Designing a nanobody against the quinol monooxygenase YgiN

Target, YgiN from Granulicella (possibly a single domain of the protein): MAFFGGGEKVQVVAEIHARTGCKEAVRAMLTALVVPSRKENGCKQYHLHEDTKNPGSFDTCEEWASEALLEEHLGRAKQTLEQAEPLLDGDLKLVVLKLLV

Starting nanobody (VHH): QVQLQESGGGLVQAGGSLRLSCAASGTIPNVIFMGWYRQAPGKEREFVATILEDGSTDYADSVKGRFTISRDNAKNTVYLQMNSLKPEDTAVYYCAVFILDEGVYSYWGQGTQVTVSS

The two are predicted to dock like this:
């Protein structure tokens, strides 16, 4: 059964950086999260990218049906990132966006 | 549920070696990677080494060339061979496994003390 959250669809770009020496573990962890994230209620798009000039720096480009459904996802993602903190360089940077065109 | 038990810690003189073991019990679902972390008193826990399911490895710069992570092919035990130990390697060493089960989860052992005297 699908639930629609209130409000408009939202777009997300998130930046995640691996500590030196940790890029393979972080790449594997983030890759493992792609399919489960796409299956979450409200996920319309979820793509993982790696910076071609800075291996170990990753971005996601995401679309969610509502801000409420995004917040449910973020709660789960933050738990994983807290558990992985020793592998990560700095905090998750996240921008919530509205599609204009 | 995975339970992890570290062993092999102890007191060793600088320049010496230790081999840590981490035995996992219980059913291990889809393992993403296993690894070793360490924490000295008053400091944050830091990454030491990781081994992925495909056998590829990562190391912290401070231990490269001195430490080697490996695993038993049965996937129930991971090892950390620590050579050329230095006083700054003194810490509690923790084993961890990261698995995929509807999300990413980590399980951690209780830790084993490594003390390197000068």
């Amino acid at each position: 059964m699908a639930f629609f959250g209130g409000g408009e669809k939202v777009q997300v770009v998130a930046e995640i950086h691996a500590r030196t020496g940790c890029k393979e573990a972080v790449r594997a962890m983030l890759t493992a999260l792609v399919v489960p994230s796409r299956k979450e209620n409200g996920c319309k798009q979820y793509h993982l990218h790696e910076d071609t000039k800075n291996p170990g720096s990753f971005d996601t480009c995401e679309e969610w049906a509502s801000e409420a459904l995004l917040e449910e996802h973020l709660g789960r993602a933050k738990q994983t990132l807290e558990q992985a903190e020793p592998l990560l360089d700095g905090d998750l940077k996240l921008v919530v966006l509205k599609l204009l065109v | 549920q995975v339970q992890l038990q570290e062993s092999g810690g102890g007191l060793v003189q600088a320049g010496g070696s230790l081999r840590l073991s981490c035995a996992a019990s219980g059913t291990i679902p889809n393992v993403i990677f296993m690894g070793w972390y360490r924490q000295a008193p008053g400091k944050e826990r830091e990454f030491v080494a990781t081994i992925l399911e495909d056998g590829s490895t990562d190391y912290a710069d401070s231990v490269k060339g001195r430490f080697t992570i490996s695993r038993d092919n049965a996937k129930n035990t991971v090892y950390l061979q620590m050579n050329s130990l230095k006083p700054e390697d003194t810490a509690v060493y923790y084993c961890a496994v990261f698995i995929l089960d509807e999300g990413v989860y980590s399980y951690w052992g209780q830790g084993t003390q490594v003390t390197v005297s000068s």

Residues are numbered sequentially along each chain, not by an antibody numbering scheme. The structures are models, and every effect on binding was judged from a computer prediction of the interface, not measured.

The site was mostly helical. One target helix presented E24, A25, A28, M29, A32 and L33, just after a loop containing G21 and C22, and a second helical stretch presented T80 and Q83 through L87. The nanobody's CDR1 and CDR2 lay mainly along the first helix, CDR3 bridged the two stretches, and framework residues Y37 and F47 covered the area around target L87. Each variant below was compared with the working design, the best one found up to that point.

1. S56T, in CDR2, ranked better. The serine had made no consistent contact with the target, whereas threonine rested against target E24. Its extra methyl group probably supplied a little surface to meet the glutamate side chain. The mutation joined the working design.

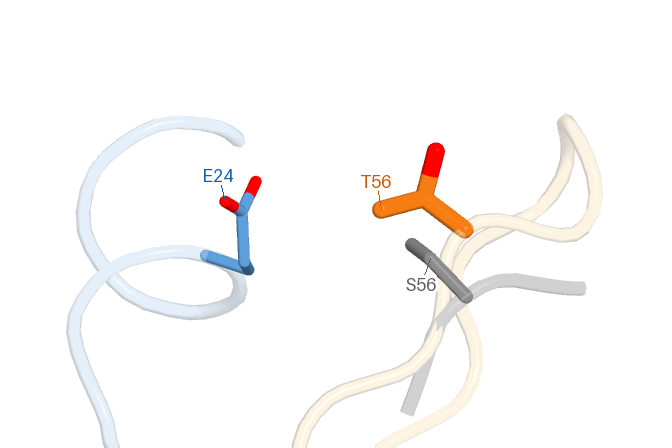
S56T beside target E24, with the old side chain in gray, the new one in orange and target residues in blue. Each close-up shows one of several predicted models, with close polar atoms joined by dashes; the text counts only contacts that most of the models share.

2. With F33Q, in CDR1, the modelled interface deteriorated sharply. The phenylalanine had lain against target A25 and L87, linking the two helical stretches, and with glutamine the nanobody could no longer be placed reliably. A flexible, polar amide was presumably a poor substitute for a ring between these nonpolar residues. F33 stayed.

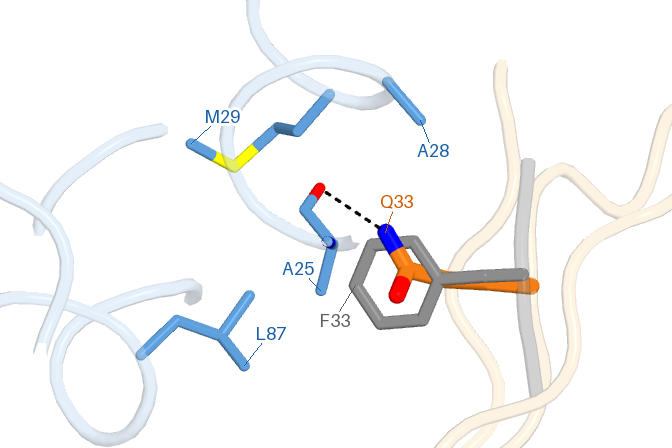
F33Q with target A25, A28, M29 and L87.

3. M34E, also in CDR1, left predicted affinity essentially unchanged and was not adopted. Neither side chain engaged the target consistently, which probably explains why even a new charge made so little difference. Position 34 of a nanobody usually points into its own core, so this result should not be read as evidence that the fold would tolerate glutamate.

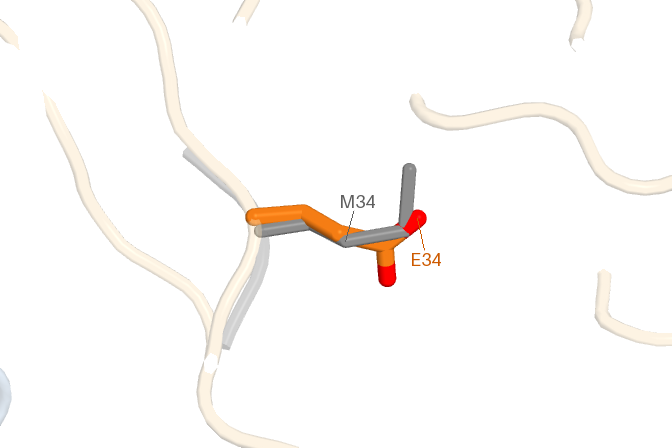
M34E, with no target residue near enough to be drawn.

4. F98L, in CDR3, was predicted to weaken binding severely. The ring had sat against target Q83 and A84, and the leucine variant gave no trustworthy binding arrangement. Since leucine is also hydrophobic, the result suggested that this spot needed the size or flat face of an aromatic side chain. The working design kept F98.

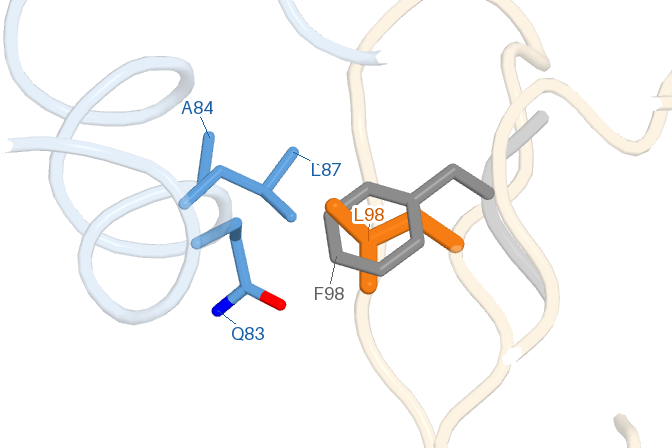
F98L with target Q83, A84 and L87.

5. Predicted affinity rose with D58E, in CDR2. In the model of the working design, aspartate had touched target G21 and E24. Glutamate, one methylene longer, also met C22 and hydrogen-bonded to the backbone of K23, E24 and A25. Backbone NH groups in the first turn of a helix lack partners within it, so they suit a carboxylate well. Aspartate had made some of these bonds in the starting model, and the longer side chain probably reached them more easily, outweighing the nearby negative charge of target E24. D58E was carried forward.

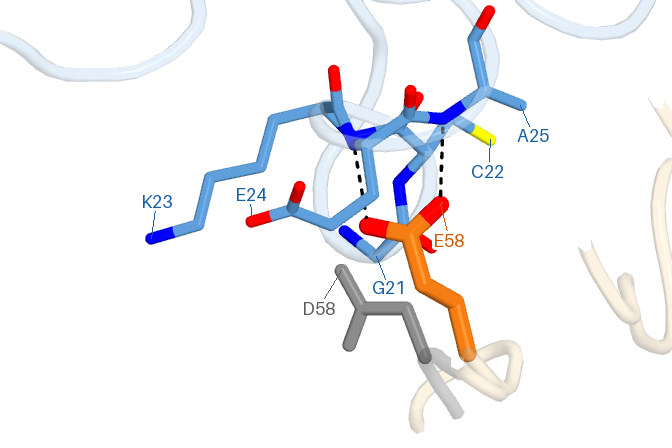
D58E with target G21, C22, K23, E24 and A25.

6. L52G, in CDR2, ranked far worse. Leucine had covered target E24 and A25, and glycine, having no side chain, lost that contact. The close approach of binder E58 to the like-charged target E24 also disappeared, but any relief was evidently too small to compensate. Lost nonpolar burial, perhaps with a floppier loop, was the likely cost. L52 was retained.

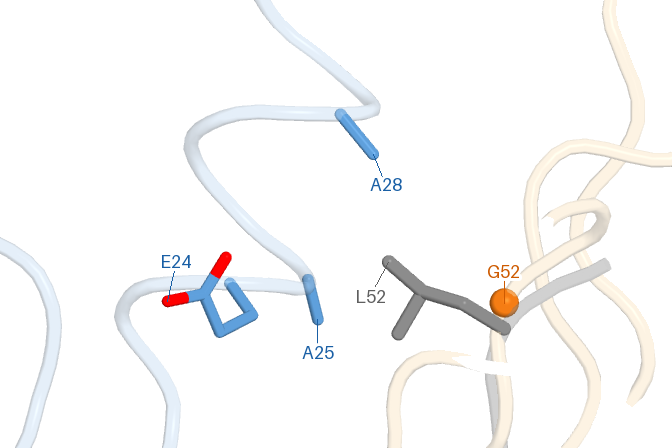
L52G with target E24, A25 and A28.

7. The modelled interface improved with G103W, in CDR3. Glycine had only grazed target L33, but tryptophan spread across L33, P36, E40, R76 and A77 and formed a hydrogen bond with T80. The indole seemed well matched to this patch, offering a broad nonpolar face and an NH donor.

Other contacts shifted too. Binder R45 met target P86, V104 traded target M29 for A32, and L100 drew back from A32. Target Q83 gained a hydrogen bond from binder W108 while losing one with the backbone of S106. The working design now carried S56T/D58E/G103W.

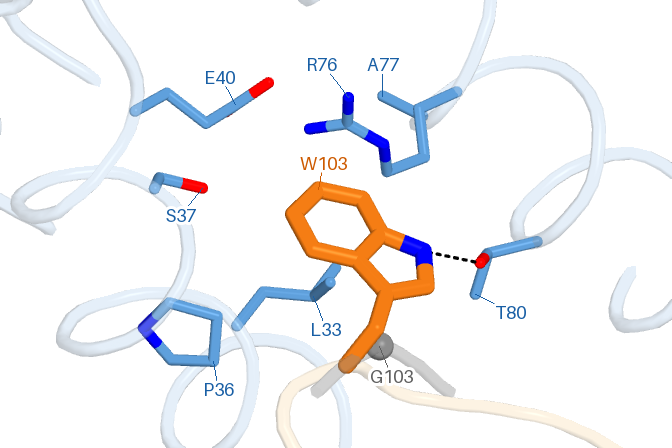
G103W with target L33, P36, S37, E40, R76, A77 and T80.

8. V104N, at the next CDR3 position, brought a large fall in predicted affinity. Valine had nestled against target A32, L33 and T80, with its backbone hydrogen-bonded to T80. Asparagine still touched L33 and T80 but lost the A32 contact and the backbone bond, and the bond between binder W108 and target Q83 went as well. A polar amide in this largely nonpolar niche probably unsettled the loop. Valine remained.

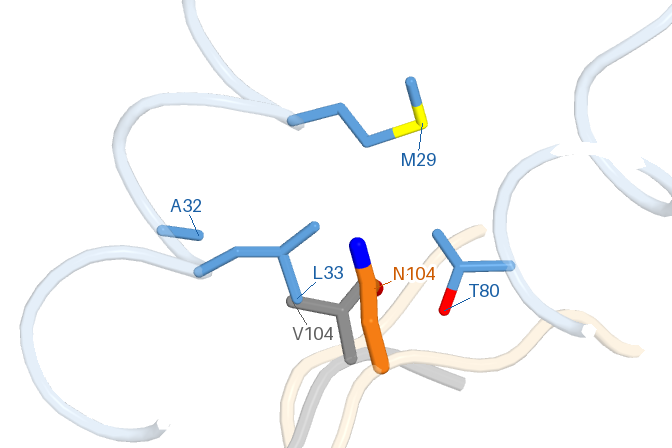
V104N with target M29, A32, L33 and T80.

9. I32V, in CDR1, ranked about level with the working design. Both residues lay against target A28 and A32, so the carbon removed from isoleucine was apparently dispensable for covering these two small side chains. With no gain, I32 was kept.

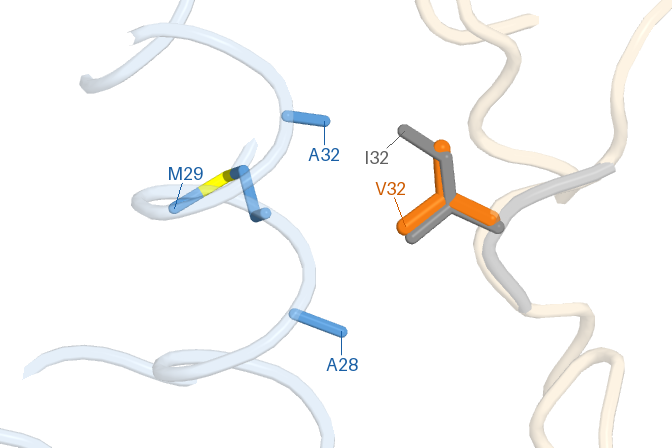
I32V with target A28, M29 and A32.

10. The modelled interface was neither better nor worse for T50H, in CDR2. Threonine had touched only target A25, while the larger histidine also reached C22 and L87. However, binder F47 lost its contact with L87, and W108 gave up its hydrogen bond to target Q83 while gaining contact with P86. These gains and losses may have cancelled, and the mutation was set aside.

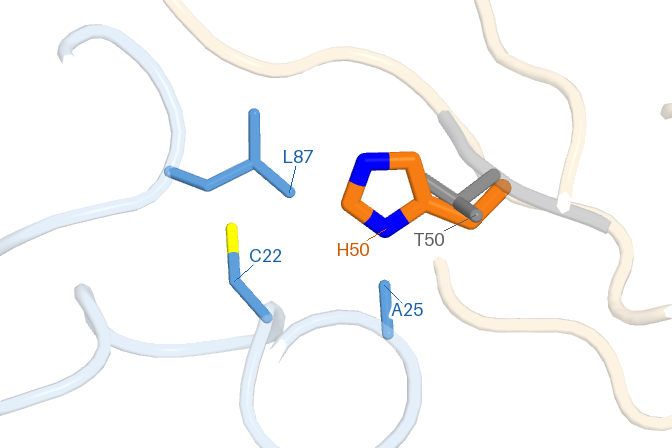
T50H with target C22, A25 and L87.

11. S106A, in CDR3, had no appreciable effect on predicted affinity. By this stage the serine only brushed target Q83, and alanine sat more firmly against it. The hydroxyl therefore seemed to contribute little, and the closer contact brought no evident benefit. S106 stayed.

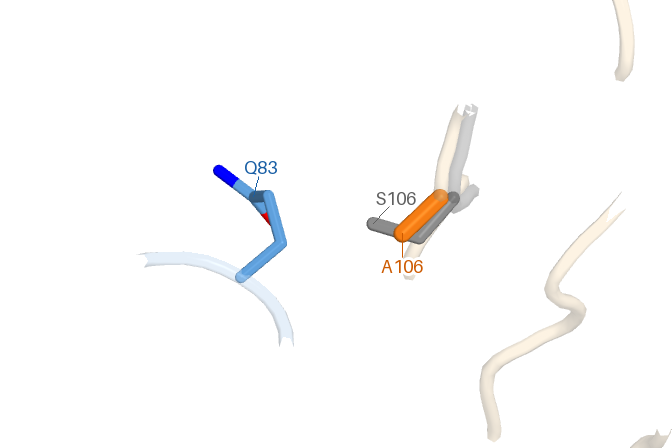
S106A beside target Q83.

12. T56I, in CDR2, was predicted neither to strengthen nor to weaken binding. Isoleucine leaned on target E24 just as threonine had. Together with the earlier gain over serine, this suggested that a beta-branched side chain was enough to make the contact, with or without a hydroxyl. The working design kept T56.

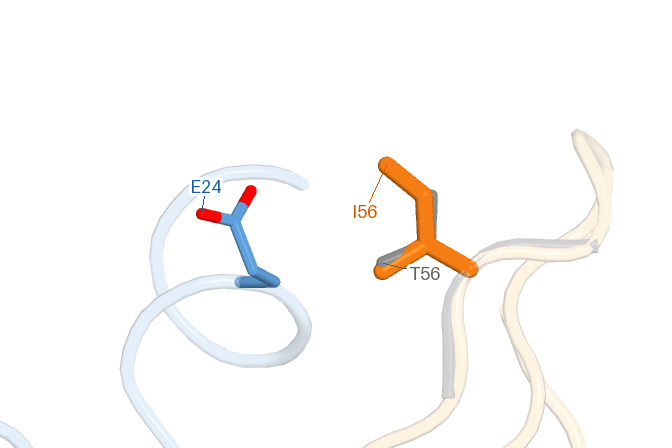
T56I beside target E24.

13. For L100F, in CDR3, the ranking hardly moved. Leucine had been at the fringe of target A32 and P36, and phenylalanine made fuller contact with both. Meanwhile binder I32 lost target A32, and W103 lost target E40. The ring may simply have gained surface at its neighbours' expense, and it was not carried forward.

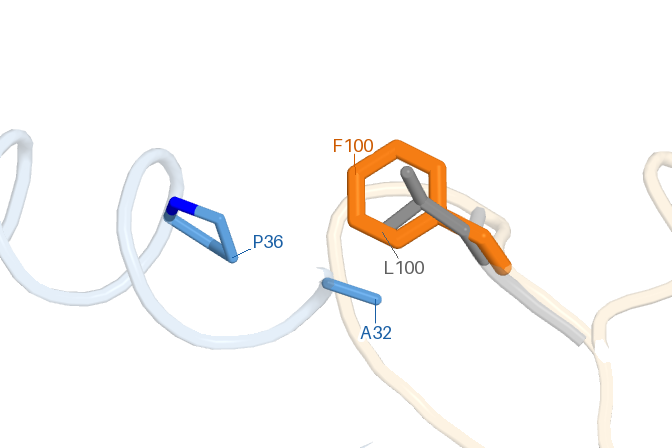
L100F with target A32 and P36.

14. Predicted affinity fell with W103S, in CDR3. Serine merely skimmed target L33 and P36, giving up the contacts with E40, R76 and A77 and the hydrogen bond to T80. Binder L52 also slipped off target A25. Like the original glycine, serine appeared too small to span this patch, and its hydroxyl did not replace the indole's hydrogen bond. W103 was retained.

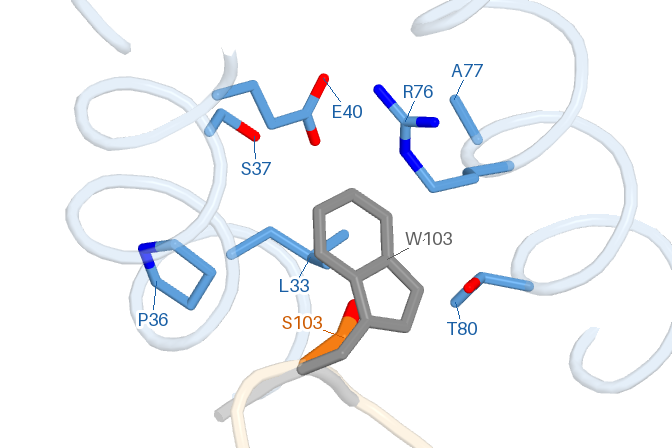
W103S with target L33, P36, S37, E40, R76, A77 and T80.

15. E58I, in CDR2, was predicted to weaken binding. Isoleucine still touched target E24 but lost G21 and C22, and its side chain could not hydrogen-bond to the backbone of K23, E24 and A25. Binder T50 and T56 also lost their contacts with target A25 and E24, respectively. This supported the idea that the carboxylate anchored CDR2 at the start of the helix, and E58 stayed.

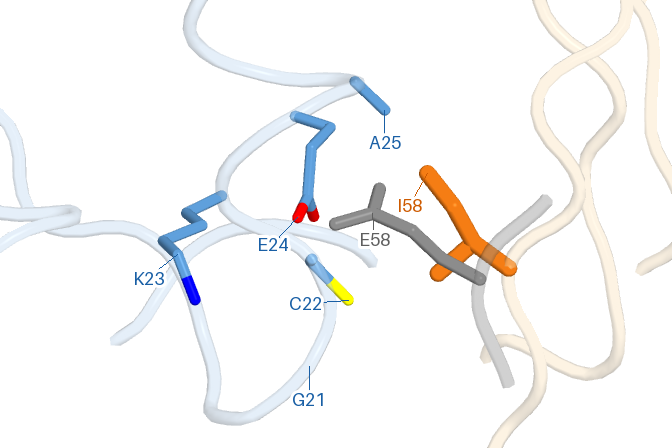
E58I with target G21, C22, K23, E24 and A25.

16. F98W, in CDR3, ranked about the same as the working design. Phenylalanine by now lay against target M29 and A84. Tryptophan kept both and added L87, while binder L52 lost target A25. Set against the leucine result, this implied that either aromatic ring could serve here, with no net reward for the larger one. F98 was kept.

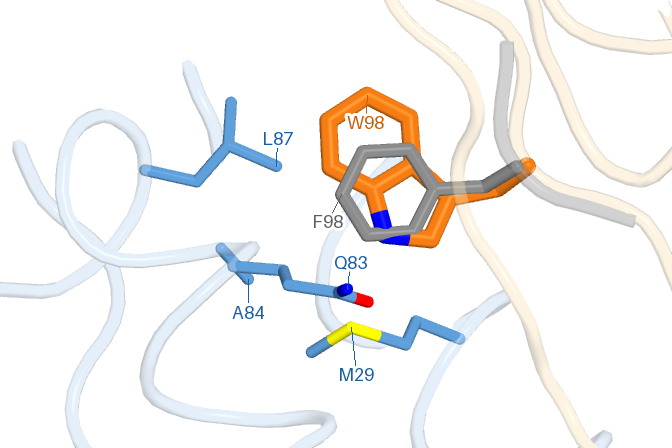
F98W with target M29, Q83, A84 and L87.

The best design overall was S56T/D58E/G103W. It ranked far better than the starting nanobody and its interface was predicted with confidence, although whether it really binds is unknown.

Final sequence: QVQLQESGGGLVQAGGSLRLSCAASGTIPNVIFMGWYRQAPGKEREFVATILEDGTTEYADSVKGRFTISRDNAKNTVYLQMNSLKPEDTAVYYCAVFILDEWVYSYWGQGTQVTVSS

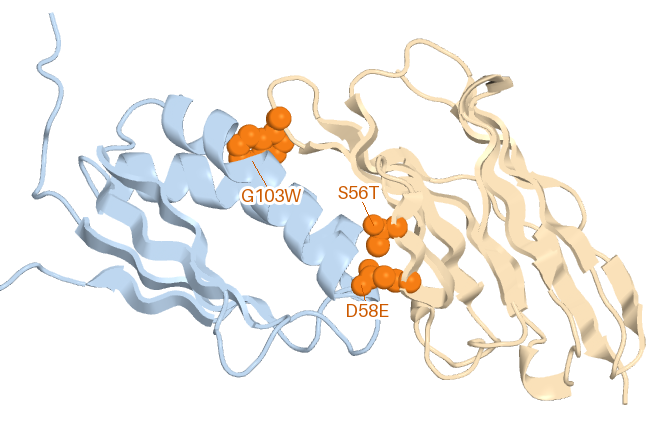
The final complex, with the target in pale blue, the nanobody in pale orange and the side chains that differ from the start as orange spheres.

Against this target, the predictions favor a hydrophobic centre with hydrogen bonds at its edges. The centre calls for phenylalanine at binder position 33, against target A25 and L87, and an aromatic ring at 98, against M29 and A84. It also calls for nonpolar side chains such as L52 over target E24 and A25, and V104 among A32, L33 and T80. At one edge, binder W103 covers the patch from target L33 and P36 across to R76 and A77 and bonds to T80. At the other, binder E58 caps the target backbone at K23 to A25, with threonine or isoleucine at 56 resting on E24.

The predictions argue against polar amides at binder positions 33 and 104, smaller side chains at 52, 98 and 103, and a nonpolar replacement at 58. Positions 32, 34, 50, 100 and 106 tolerated the single substitution tried at each, but none improved, even when the new side chain touched more of the target.